Designing a minibinder against ribosomal protein bS6

The starting design is a 77-residue, three-helix minibinder that lays its first helix across the beta sheet of small ribosomal subunit protein bS6 from Desulfuromonas. All structures and binding effects here are computed predictions, not measurements.

Target: MRTYETIYIVHPEIVGDGYQAIVEKFKGILEGLKANVLKVDEWGTRKLAYPVKKQGRGTYVLMAYEAAADVIAELERRMRINENVIKFQTVLLENGYQETVPAAGETEGAEDVEEEVEDNE

Starting binder: GPSPKEIREMKILIRMVLTDLAKKIKQLEKKGFKKEAKELKKIRKVLKRAYEEERPPSESLLKRVKKNAKKASDLLQ

In silico complex, binder last:
Amino acid sequence: MRTYETIYIVHPEIVGDGYQAIVEKFKGILEGLKANVLKVDEWGTRKLAYPVKKQGRGTYVLMAYEAAADVIAELERRMRINENVIKFQTVLLENGYQETVPAAGETEGAEDVEEEVEDNE
Amino acid sequence: GPSPKEIREMKILIRMVLTDLAKKIKQLEKKGFKKEAKELKKIRKVLKRAYEEERPPSESLLKRVKKNAKKASDLLQ
Repeated sequence: MRTYETIYIVHPEIVGDGYQAIVEKFKGILEGLKANVLKVDEWGTRKLAYPVKKQGRGTYVLMAYEAAADVIAELERRMRINENVIKFQTVLLENGYQETVPAAGETEGAEDVEEEVEDNE
Repeated sequence: GPSPKEIREMKILIRMVLTDLAKKIKQLEKKGFKKEAKELKKIRKVLKRAYEEERPPSESLLKRVKKNAKKASDLLQ
């Protein structure tokens, strides 16, 4: 069991009960997969750094949870097929759930960032 | 200055962009778009430094990210 953080972006036109159904759906998926949901943090609608699926804005939801590693694959599979989720990312929290920045000098989890790219700088 | 919560949210947002750029770079290289991949690598390196230093990326950097990420998406579809 390790601690993970998944952030996902809901299409900005999905509001009210439709939005809440999505939040409850993914929380319920984690619970059904025997994850321990630590927090569901709803950031609200925000501007995106660049358009995703032609949207310049999106509604951000962060979930922190403890789970076996195979839970991540199934959660992300279900997010990938949901037409109302325009983007998502999961990272491993090496030091468990914290509200502050990770330990100094550490890079982000390698599984979440493709760092195989060679730079000539 | 920004609150600890705002800094954390900013870092998470930048991390999402960094991860997406890494995926686009890999896909561009696989399809043979080496010049475009190299340009995104330069942008990602600068953005990663802003992330590590916990400072907001400049408006010009964000415009450069936006332009080149869109170009990459067009080439990859």

On helix 1, Ile12, Leu13 and Met16 cover a hydrophobic patch formed by the target's Ile7, Ile9, Trp43 and Tyr60. Around them, binder Arg8 and Arg15 pair with target Glu5, binder Glu9 with target Arg46, and binder Asp20 with target Lys87. Helices 1 and 3 together flank Tyr50 on a target loop. Each variant is compared with the working design, meaning the best one so far.

1. Arg15Met replaces a helix 1 arginine that forms a salt bridge with target Glu5, hydrogen bonds to Gln89 and lies against Val91. Following this swap, predicted binding is weaker. The binder repositions, and methionine touches only target Thr100. A nonpolar side chain probably suits this polar spot poorly.

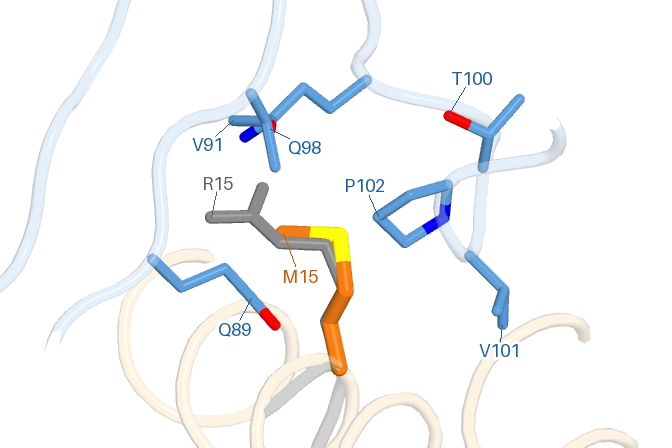
Arg15Met near target Gln89, Val91 and Thr100, with the old binder overlaid on the new pose (old side chain gray, new one orange, target residues blue). These views use one predicted model apiece and draw its polar contacts as dashes; the discussion ignores those that don't recur across predictions.

2. Met16Ser + Val17Ile changes neighbors on helix 1. Met16 rests on target Ile7, Ile9, Lys87, Phe88 and Gln89, and Val17 on Tyr50. When evaluated, the pair hurts predicted binding badly. Ser16 only hydrogen bonds to target Gln89, a bond that binder Arg15 loses, while Ile17 adds target Ala49. Lost hydrophobic packing at position 16 is the likely cause, though this variant cannot separate the swaps.

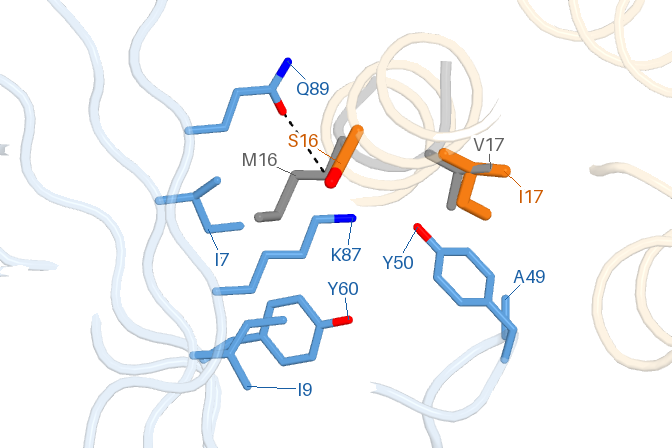
Met16Ser + Val17Ile with target Ile7, Ile9, Ala49, Tyr50 and Gln89.

3. Val17Ile alone enlarges the side chain touching target Tyr50. Given this swap, the binder will likely bind about the same, so it is not kept. Ile17 again reaches target Ala49, while the Ile12 contact with target Ile7 and the Arg15 bond to target Gln89 drop out. This points to Met16Ser as the damaging half of variant 2.

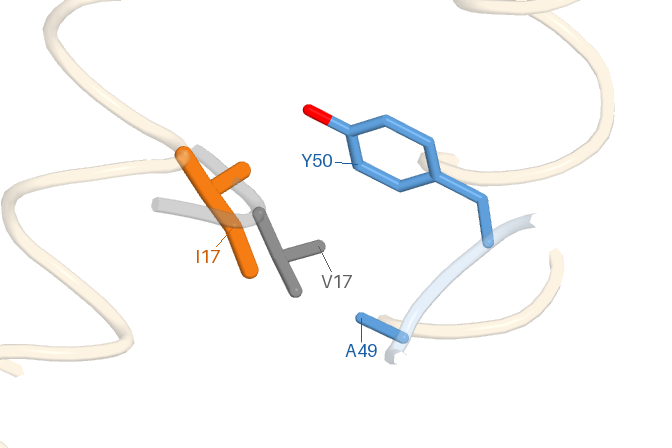
Val17Ile beside target Ala49 and Tyr50.

4. Arg15Leu puts a branched hydrophobe where arginine meets target Glu5, Gln89 and Val91. Predicted affinity falls sharply. No reliable binding arrangement emerges, so there are no new contacts to interpret. Like methionine, leucine presumably cannot satisfy the polar groups here.

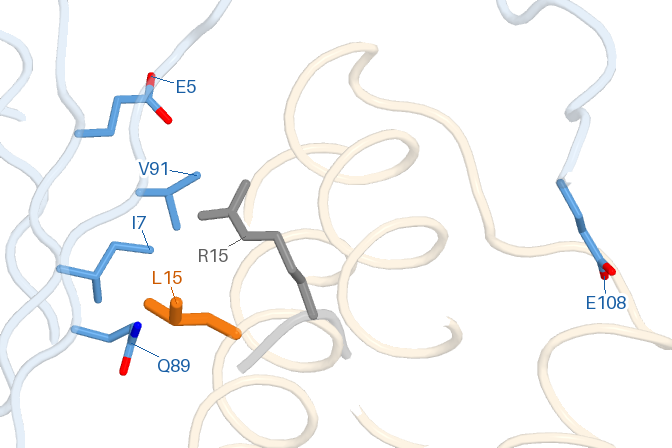
Arg15Leu with target Glu5, Ile7, Gln89 and Val91.

5. Glu9Gly + Tyr51Leu removes a helix 1 glutamate that lies on target Trp43 and pairs with Arg46, and replaces a helix 2 tyrosine with no consistent target contact. This binder is expected to bind far less tightly, and its placement is uncertain. Glycine cannot form the salt bridge and tends to destabilize helices, but losing the tyrosine could also disturb the fold.

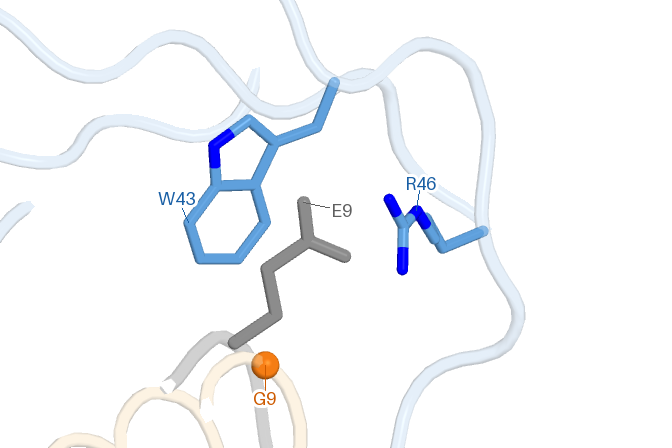
Glu9Gly near target Trp43 and Arg46, with the variant overlaid on the earlier design's pose.

6. Ala50Leu + Lys66Glu enlarges a helix 2 residue that makes no lasting target contact and reverses the charge of a helix 3 residue touching target Tyr50. Swapped in together, they boost predicted binding, and this becomes the working design. Glu66 still touches target Tyr50, and Leu50 stays off the interface. Glutamate may suit the nearby target Lys47, or leucine may firm up the bundle; neither swap is tested alone.

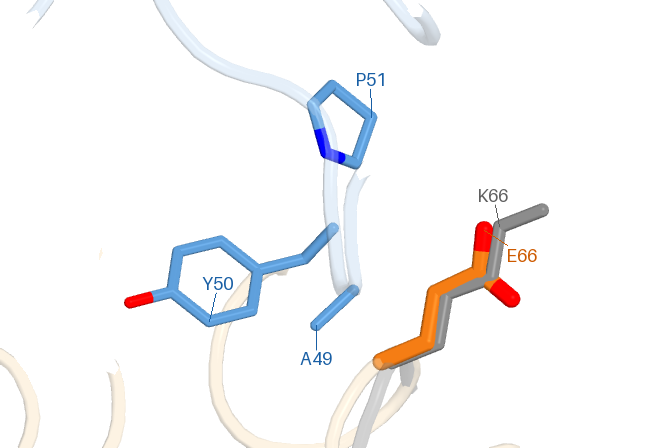
Lys66Glu beside target Ala49, Tyr50 and Pro51.

7. Glu9Asp + Arg44Ala shortens the acid that touches target Trp43 and Arg46, and trims a helix 2 arginine with no stable target contact. Following these swaps, modelled binding is worse. Asp9 loses the salt bridge yet remains near the like-charged target Asp41. Binder Val17 also leaves target Tyr50, while Leu61 picks up target Glu121. Aspartate may be too short, although Arg44Ala could contribute.

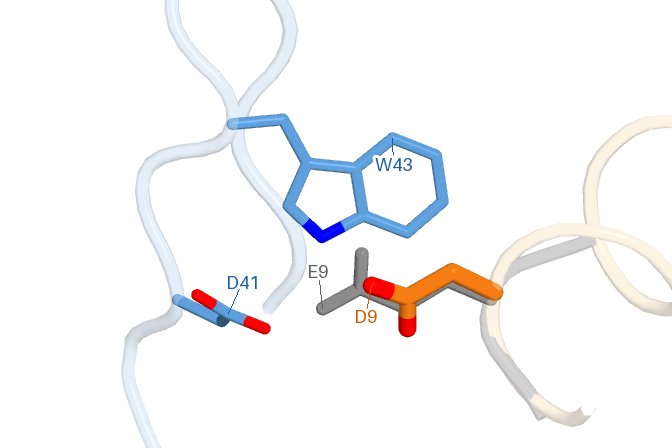
Glu9Asp with target Asp41 and Trp43, the old binder overlaid on the new pose.

8. Leu13Ile changes the branching of a helix 1 residue nestled against target Trp43 and Tyr60. On evaluation, it helps predicted binding and joins the working design. Isoleucine touches the same aromatic rings while the binder resettles, so a better shape fit is plausible, though the contacts do not show why.

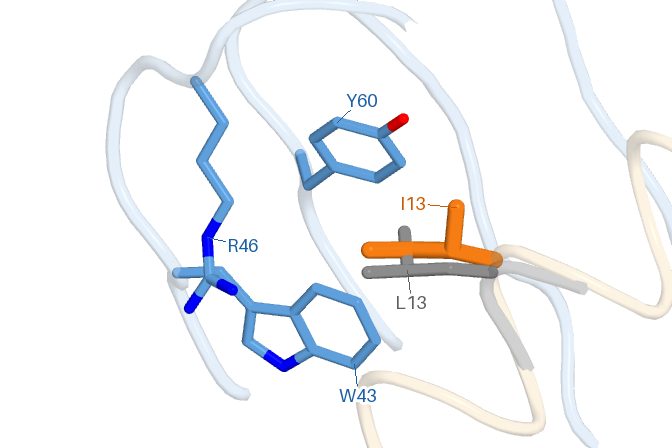
Leu13Ile with target Trp43, Arg46 and Tyr60, the old binder overlaid on the new pose.

9. Val46Thr adds polarity at a helix 2 position with no regular target contact. With this swap, the binder will likely bind much as before, and the working design stands. Threonine is similar in size and also stays clear of the target.

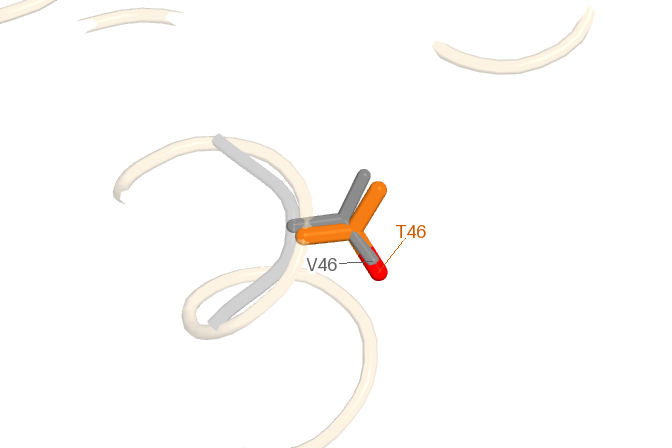
Val46Thr, with the old binder overlaid on the new pose and no target residue close enough to draw.

10. Arg15Gln + Leu61Ile neutralizes the arginine contacting target Glu5, Gln89 and Val91, and alters a helix 3 leucine without a settled target contact. Predicted affinity stays about level, and neither swap is kept. Gln15 just grazes target Gln89, as Ile61 does target Glu121. The salt bridge therefore looks dispensable here, and polarity may matter more than charge, unless Leu61Ile or the earlier swaps mask a loss.

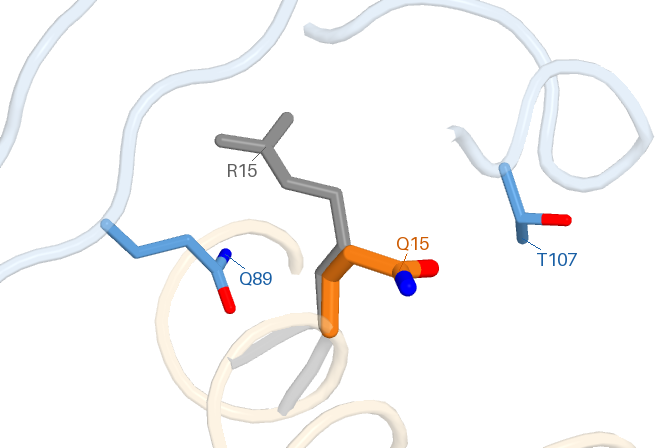
Arg15Gln near target Gln89 and Thr107, the old binder overlaid on the new pose.

11. Lys11Tyr replaces a helix 1 lysine that, in the working design, has no persistent target contact. This binder should bind less tightly, by prediction. Tyr11 meets Val101 in the target's tail, where binder Arg8 and Arg15 also gain contacts. Meanwhile Arg15 loses its bond to target Gln89, Met16 leaves target Ile9, and Val17 leaves target Tyr50. Tail contacts seem a poor trade for the central ones.

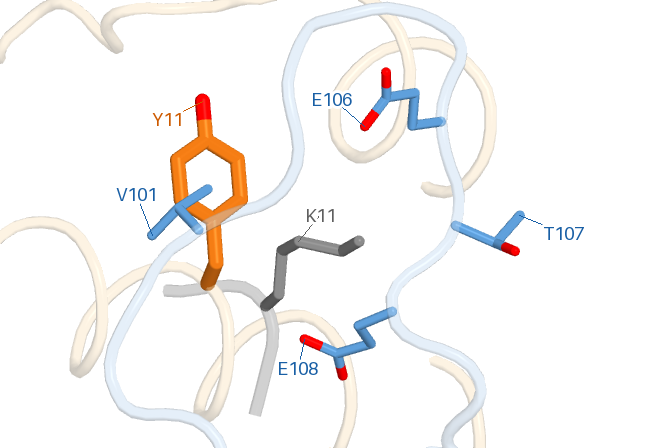
Lys11Tyr with target Val101, Glu106, Thr107 and Glu108.

12. Lys48Leu removes a charge from helix 2, at a position with no steady hold on the target. Swapped into the working design, it hardly alters predicted binding and is set aside. Leucine finds no partner either, and binder Lys70 slips off target Pro51 at little apparent cost.

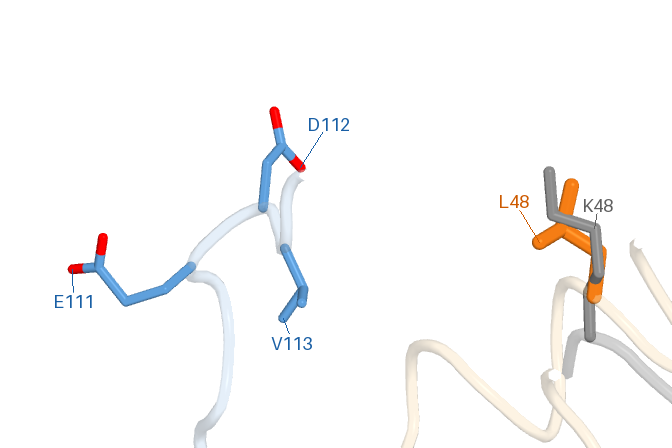
Lys48Leu near target Glu111, Asp112 and Val113.

13. Glu9Tyr puts an aromatic ring in place of the acid that touches target Trp43, pairs with Arg46 and sits near Asp41. Following this swap, computed binding is far worse. Tyrosine keeps the Trp43 contact and hydrogen bonds to target Asp41, but the salt bridge goes, as does binder Lys70's contact with target Pro51. Every replacement at position 9 gives up the pairing with target Arg46, suggesting that it outweighs the repulsion from Asp41.

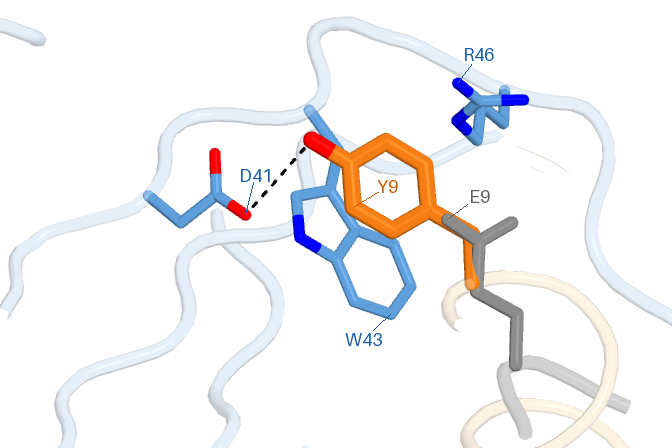
Glu9Tyr with target Asp41, Trp43 and Arg46.

14. Lys24Trp replaces a helix 1 lysine that only brushes target Tyr50. Evaluation shows it helps predicted binding, so it enters the working design. Tryptophan settles against that tyrosine, while binder Glu66 loses contact with it. The broad indole ring probably covers the tyrosine better than a flexible lysine can.

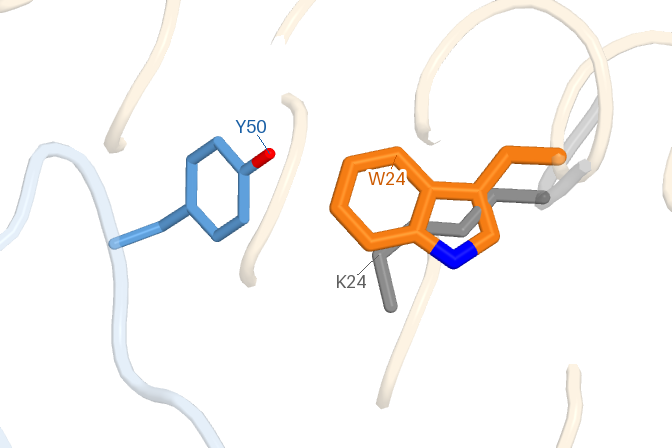
Lys24Trp beside target Tyr50.

15. Pro4Ala changes a residue at the start of helix 1 with no consistent target contact. Given this swap, the binder will likely bind about as well, and the proline stays. Alanine makes no contact either. Binder Arg8 loses its salt bridge with target Glu5 and approaches the like-charged Lys39, suggesting that this edge of the interface is forgiving.

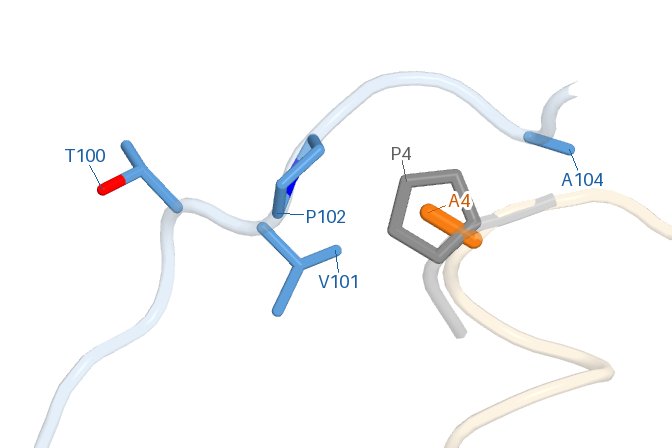
Pro4Ala near target Thr100, Val101, Pro102 and Ala104.

16. Arg8His + Glu54Asn replaces the arginine that pairs with target Glu5 and bonds to the Gln98 backbone, along with a loop glutamate that skims target Pro102. Predicted affinity is essentially unchanged, so the pair is not adopted. Both new residues touch target Val101, and Asn54 hydrogen bonds to the Pro102 backbone. These contacts may offset the lost ones, or Arg8 may contribute little.

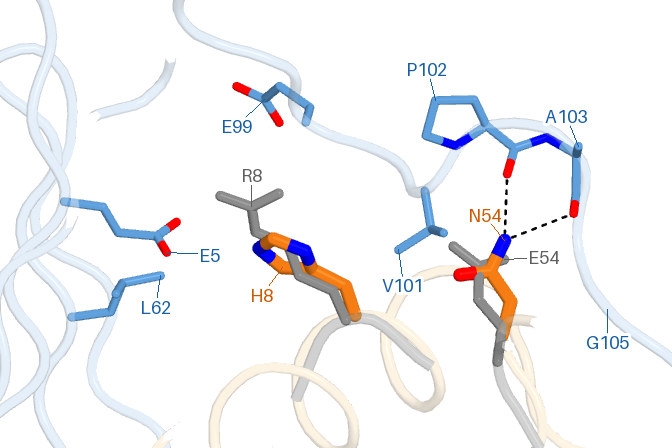
Arg8His + Glu54Asn with target Glu5, Val101 and Pro102.

The best design is variant 14, carrying Leu13Ile + Lys24Trp + Ala50Leu + Lys66Glu. It is predicted to bind far better than the start, with a confidently modelled interface in which binder Glu66 pairs with target Lys47.

Final binder: GPSPKEIREMKIIIRMVLTDLAKWIKQLEKKGFKKEAKELKKIRKVLKRLYEEERPPSESLLKRVEKNAKKASDLLQ

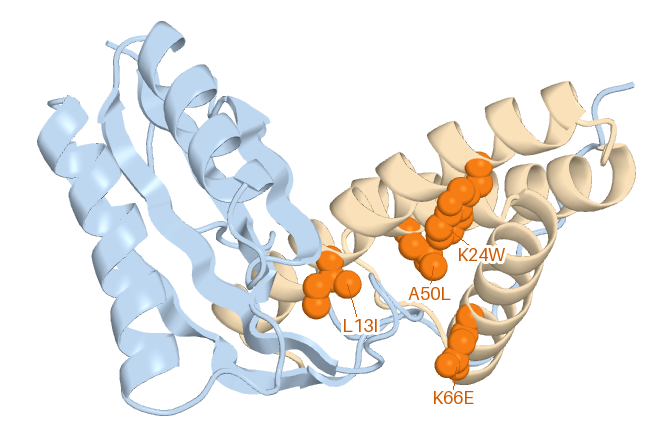
The final complex, with the target pale blue, the binder pale orange and side chains that differ from the start as orange spheres.

For this target, the predictions favor a hydrophobic stripe on helix 1: Ile12 and Ile13 over target Trp43 and its neighbors, and a long nonpolar residue like Met16 over target Ile7 and Ile9. They also favor enclosing target Tyr50 with binder Val17, Trp24, Val65 and Ala69, while Asp20, never varied, hydrogen bonds to it.

At the rim, they favor glutamate at binder position 9 to reach target Arg46, a polar side chain at 15 near target Gln89, and possibly an acid at 66. The predicted changes to avoid are shrinking Met16, replacing Glu9, making position 15 hydrophobic, and reaching for the target's tail at the expense of the sheet and Tyr50.